User: A glutamate sits on a strand of this target, a type II bacterial toxin-antitoxin ParE-like toxin domain, beside a hydrophobic patch. How does my 87-residue minibinder meet that site?

Target: MNRQVPLKLEILPRAKRFFKSIRRDKELSQKFQKQIKNLQLNPSLGTLKSGDLGGVFSMDIRHNKVEYELAYCVEQLEDGKILLIILAGTRENFYNELKTYMKTTTRLKRH

Starting binder: MVTLEDVLEYLVLMRFLAPLIKDGEDKRKLSRLVKAAKELRRVVRKFKGKRTRRSRRIIRREFRKIRRGYRKLRREVIRKFRRRRRR

Modelled complex:
Amino acid sequence: MNRQVPLKLEILPRAKRFFKSIRRDKELSQKFQKQIKNLQLNPSLGTLKSGDLGGVFSMDIRHNKVEYELAYCVEQLEDGKILLIILAGTRENFYNELKTYMKTTTRLKRH
Amino acid sequence: MVTLEDVLEYLVLMRFLAPLIKDGEDKRKLSRLVKAAKELRRVVRKFKGKRTRRSRRIIRREFRKIRRGYRKLRREVIRKFRRRRRR
Repeated sequence: MNRQVPLKLEILPRAKRFFKSIRRDKELSQKFQKQIKNLQLNPSLGTLKSGDLGGVFSMDIRHNKVEYELAYCVEQLEDGKILLIILAGTRENFYNELKTYMKTTTRLKRH
Repeated sequence: MVTLEDVLEYLVLMRFLAPLIKDGEDKRKLSRLVKAAKELRRVVRKFKGKRTRRSRRIIRREFRKIRRGYRKLRREVIRKFRRRRRR
């Protein structure tokens, strides 16, 4: 019997911040944990958003009539692949967080 | 201190930038940045918990080069992208 080994997991700081912010909603936290475990076994479960450089994927999570979104990719390392969780949030906040993340060079405004 | 997460973030930023690039020269610049970031990722992983004063200095220098190169390329790519959308 083949047992699939889950991908190792890395969670970037903005996604960590989101997971901390929902820690008291046990059901929502468990929904995210379950989906991340599923992605560690099969990262193709999400929707491809960008195919460049190995791709960026997303997955929707519905909880109490609120739509949440999880963005991730697979990063190829020398000793195997990892699942990289990039961002998570409500769909309404996701775009704003993505814009802020895209400006992670934020300290550097030329004057 | 430059962490593995810091380097991984820039590799993600490069993934977001890539679809906006149409110019061959800019694609080559991005490719070189990706290669440098992947090499730095390897080095940061290799020296996890084992960094000397010298290796910390080298890692910081290389990270700053990648960050500066990304920021410069991003500005030009975004400028070109906005021009293509003005019609």

Reply: That glutamate, E75, forms salt bridges with binder R15 on helix 1 and R41 on helix 2. Binder F16 rests against target V56, L98, Y101 and M102. Every structure and effect here comes from prediction, with no binding measured.

User: Is binding lost with P19G and R41Y?

Reply: No, a gain is predicted. Binder position 19 leaves target D52, while Y41 keeps target L77 but gives up arginine's bonds to E75 and Q76. The pose shifts, and binder K38 picks up the Q76 backbone. Neither change can be credited alone; both enter the parent, the best design so far, on which each new mutant is built.

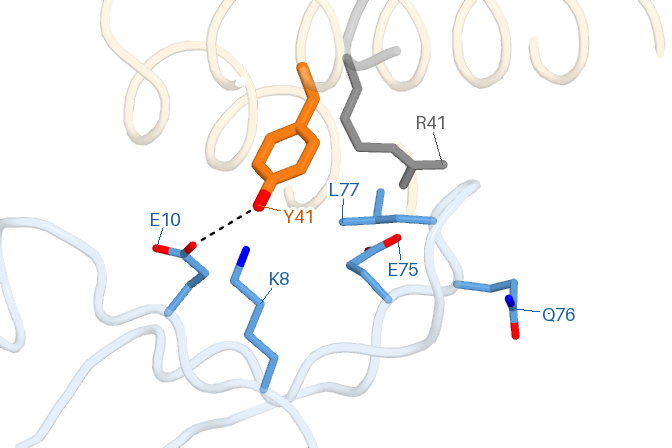
R41Y near target E75, Q76 and L77, with the old side chain gray, the new one orange and target residues blue. In every panel, a dashed line is a polar contact in that particular model; the text goes by what most predictions agree on, which may be fewer bonds.

User: Is binding gained or reduced with L20K and R42G?

Reply: Gained, in the prediction, and both changes carry forward. K20 only grazes target D52, and G42 forfeits a salt bridge to target E78. However, binder E39 no longer sits near E78, which may ease repulsion, and binder R45 settles against target D79.

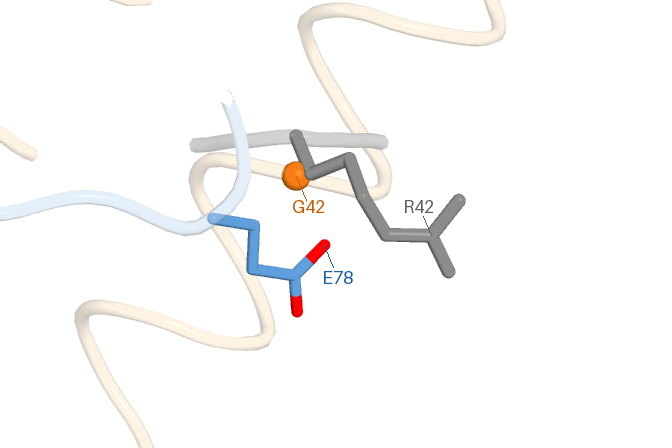
R42G beside target E78.

User: What's the likely effect of L11E and R71L?

Reply: Likely a large loss in predicted binding. L11 brushes target E75 and L77; a glutamate there puts negative charge beside E75, probably repelling it. On helix 3, L71 loses a faint contact with target T106.

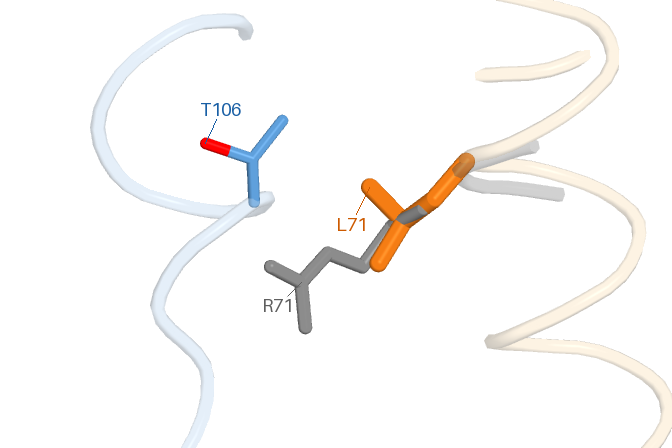
R71L beside target T106.

User: What would you expect from E9I and Y41R?

Reply: Expect weaker binding. I9 adds target Y101 and T105 to its L12 contact, and R41 gains salt bridges to target E78 and D79, while binder L13 loses T105. These mostly added contacts don't explain the decline.

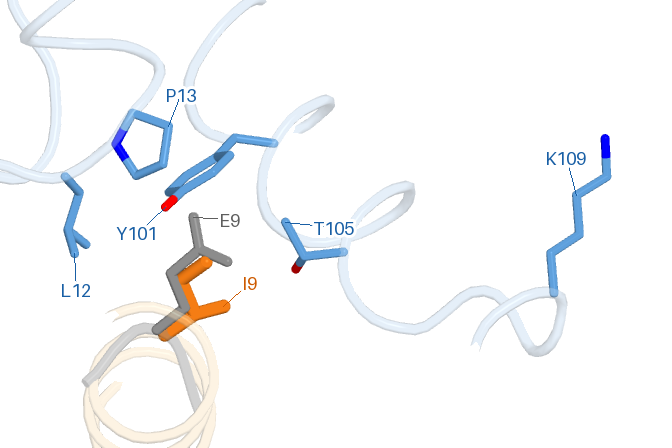
E9I among target L12, Y101 and T105.

User: Is binding lost with L8T and R15F?

Reply: Yes, predicted binding declines sharply, and the mutant cannot be placed reliably. In the parent, L8 lies against target E10, I82 and L84, while R15 bonds to the target's G55 and V74 backbones and pairs with E75. Phenylalanine cannot make those bonds, and threonine offers less hydrophobic surface, so either could be responsible.

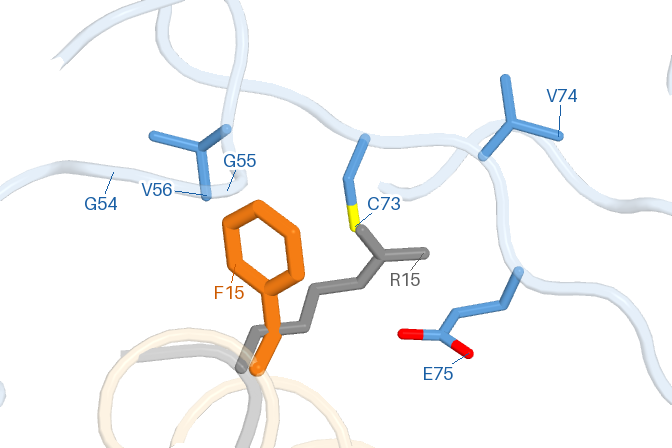
R15F laid onto the parent's pose, near target G55, V74 and E75.

User: Is binding gained or reduced with L8I and L11N?

Reply: Greatly reduced, by prediction. I8 keeps target L84 but trades E10 and I82 for L12; N11 still skims target E75 but leaves L77. Isoleucine's branching near the backbone may fit poorly, or asparagine may weaken the helix.

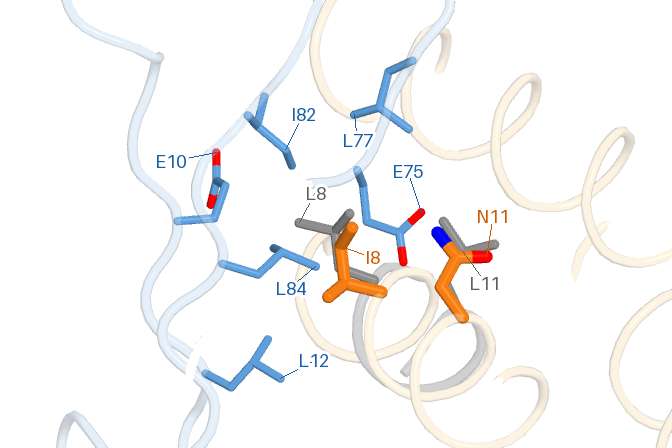
L8I and L11N near target E10, L12, E75 and L84.

User: What's the likely effect of V2I and L13M?

Reply: Likely no real change in computed binding, so the parent stays. Binder position 2 remains off the interface, and position 13 exchanges target M102 and T105 for T106, apparently an even trade.

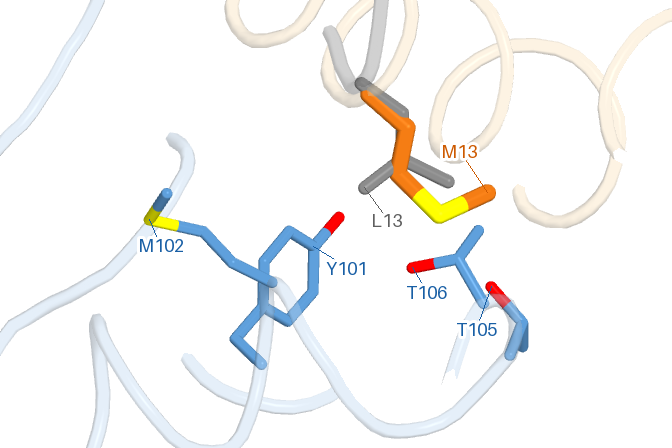
L13M near target M102, T105 and T106.

User: What would you expect if F16W and K38M were applied?

Reply: Expect much weaker binding. W16 bonds to the target's D52 backbone but loses V56, L98 and Y101, suggesting the larger ring fits the patch badly. M38 also gives up lysine's hydrogen bond to target Q76.

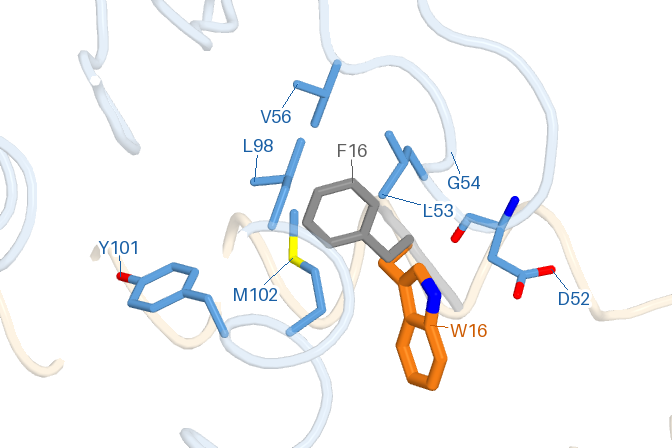
F16W near target D52, V56, L98 and Y101.

User: Is binding lost with R15W and F16L?

Reply: Yes, modelled binding falls steeply. W15 keeps the backbone bond to target G55 but loses the V74 bond and E75 salt bridge. L16 retains only target M102, so polar and hydrophobic contacts erode together.

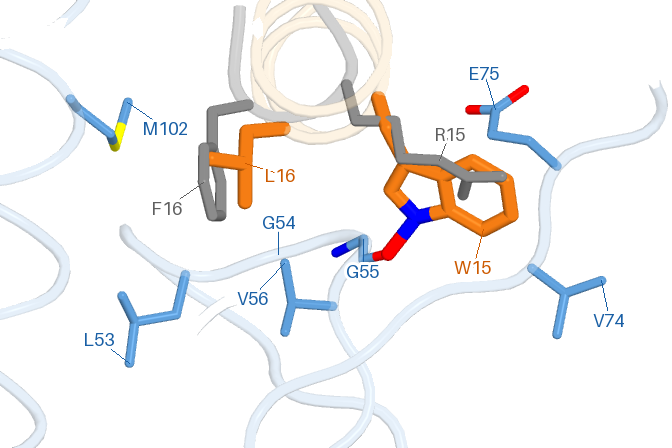
R15W and F16L near target G55, V74, E75 and M102.

User: Is binding gained or reduced with L8A and F16Q?

Reply: Reduced, by a wide predicted margin. A8 reaches only target L84, and Q16 only target M102. Shortening one side chain and making the other polar probably leaves hydrophobic surface poorly covered.

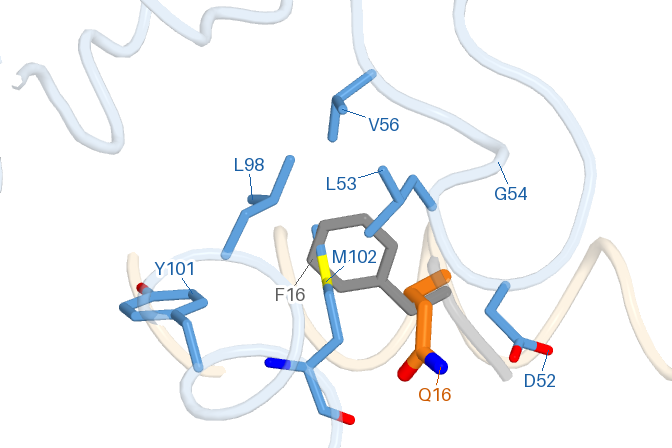
F16Q near target V56, L98, Y101 and M102.

User: What's the likely effect of L8I and Y41K?

Reply: Likely a large loss, with no dependable pose predicted. The changes disturb L8's seat on target E10, I82 and L84 and Y41's on target L77. Both mutants carrying L8I fare badly, though neither isolates it.

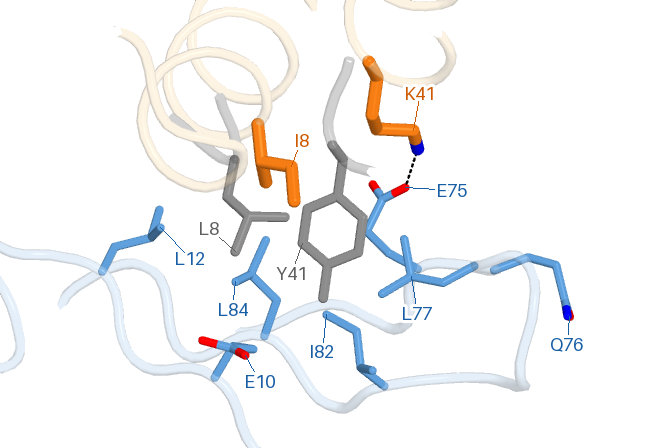
L8I and Y41K near target E10, L77, I82 and L84.

User: What would you expect from V2L and R15I?

Reply: Expect far weaker binding. L2 merely brushes target H111. I15 lies against target G55, C73 and E75 without arginine's backbone bonds or salt bridge, the likelier cause.

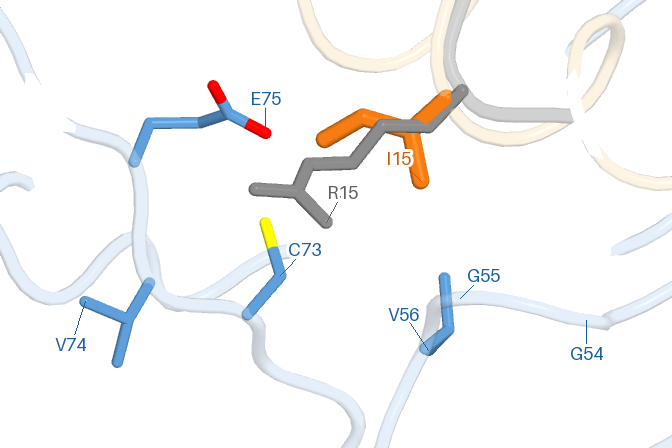
R15I near target G55, C73, V74 and E75.

User: Is binding lost with R45K and R67M?

Reply: No, it's predicted to be preserved, and the parent stays. K45 keeps the salt bridge to target D79, so positive charge may suffice. Binder position 67 swaps glancing contacts with target L108, K109 and H111 for one with T106.

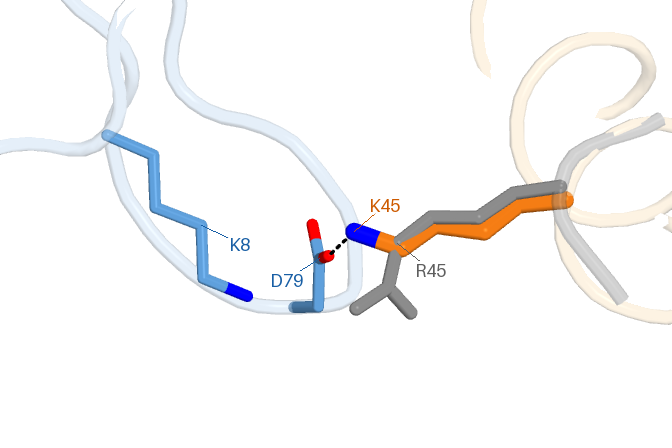
R45K near target K8 and D79.

User: Is binding gained or reduced with E9I and L11V?

Reply: Reduced, as modelled. Binder position 9 moves from target L12 to P13, and V11 presses more closely on target E75. The contacts give no clear reason, though both mutants with E9I decline.

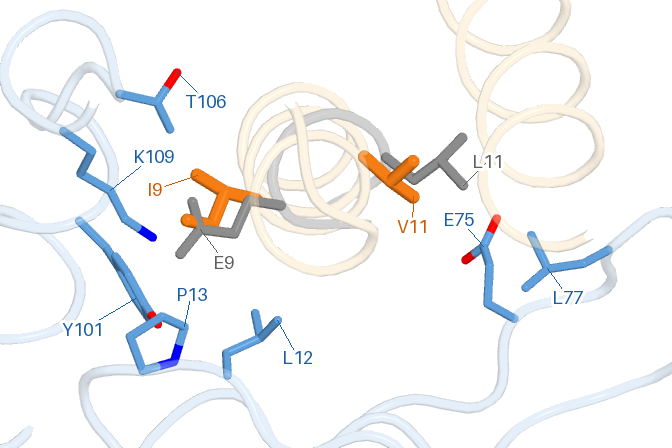
E9I and L11V near target L12, P13 and E75.

User: What's the likely effect of F16L and K38L?

Reply: Likely a loss in predicted binding. Here L16 holds target V56, L98, Y101 and M102, losing only L53. L38 cannot hydrogen-bond to target Q76 and scarcely reaches L77, which may account for some of the loss.

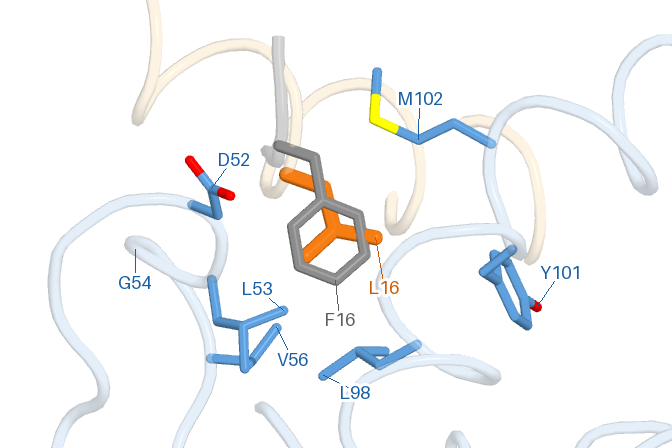
F16L near target V56, L98, Y101 and M102.

User: What would you expect if D6H and K38T were applied?

Reply: Expect much weaker binding. Binder position 6 has no stable target contact before or after. T38 keeps target L77 but loses the Q76 backbone bond, perhaps because it is too short, and binder F16 slips off target L98.

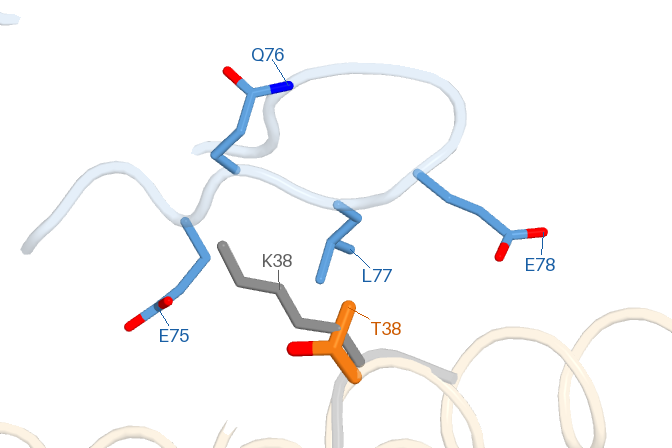
K38T near target Q76 and L77.

User: Is binding lost with R15W and F63L?

Reply: Yes, computed binding drops heavily. Binder position 63 stays clear of the target. W15 covers target G55, V56 and C73 but makes none of arginine's polar bonds, and a new salt bridge from binder K38 to target E75 apparently cannot compensate.

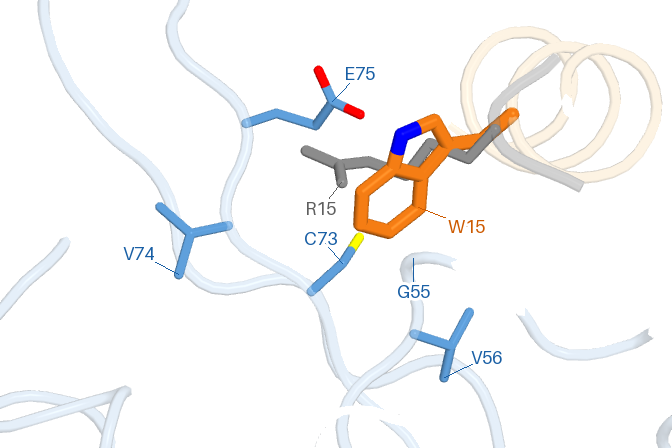
R15W near target G55, V56, C73 and E75.

User: Is binding gained or reduced with Y10M and F16M?

Reply: Gained, in the prediction, and both join the parent. M10 drops tyrosine's light contacts with target T105, T106 and R107. M16 leaves target L53 but keeps V56, L98, Y101 and M102, where its flexibility may help. Binder Y41 also gains a hydrogen bond to target D79, and binder R45 a salt bridge to target E78. Neither change is isolated.

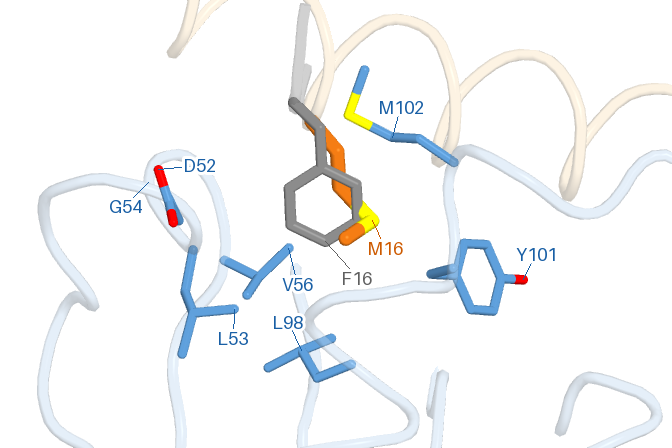
F16M near target V56, L98, Y101 and M102.

User: What's the likely effect of R45K and R87Q?

Reply: Likely no real change in predicted binding, so neither is kept. K45 loses target E78 but still pairs with D79, and binder position 87 stays off the target.

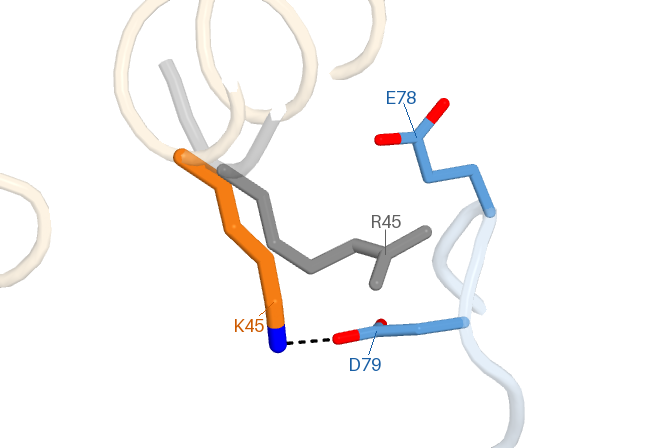
R45K near target E78 and D79.

User: Which design is best overall?

Reply: The one carrying Y10M, F16M, P19G, L20K, R41Y and R42G. It is predicted to bind far better than the start, with a confidently modelled interface.

Final binder: MVTLEDVLEMLVLMRMLAGKIKDGEDKRKLSRLVKAAKELYGVVRKFKGKRTRRSRRIIRREFRKIRRGYRKLRREVIRKFRRRRRR

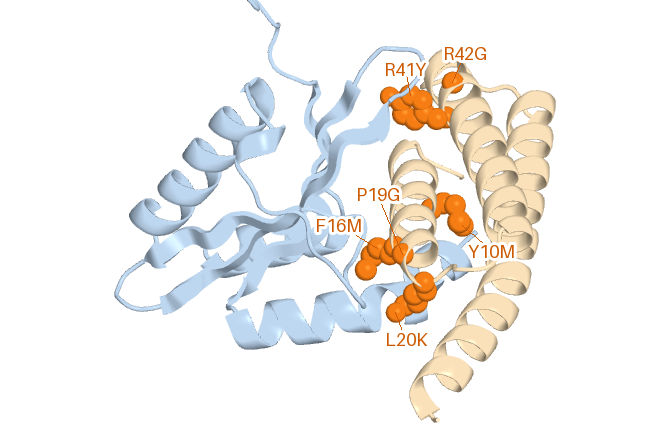
The final complex, with the target pale blue, the binder pale orange and side chains that differ from the start as orange spheres.

User: What does this target want from a binder?

Reply: On binder helix 1, the predictions favor arginine at 15, bonding to the target's G55 and V74 backbones and pairing with E75. Around it they favor hydrophobic side chains: leucine at 8 against target L84, and methionine or phenylalanine at 16 against target V56, L98, Y101 and M102. On helix 2, they favor lysine at 38 for the target's Q76 backbone, tyrosine at 41 against target L77, and arginine or lysine at 45 for target D79.

Because the changes come in pairs, the cautions are inferences. In the binder, avoid hydrophobic replacements at 15, small or beta-branched residues at 8, tryptophan or glutamine at 16, isoleucine at 9, negative charge at 11, and anything at 38 that gives up the backbone bond.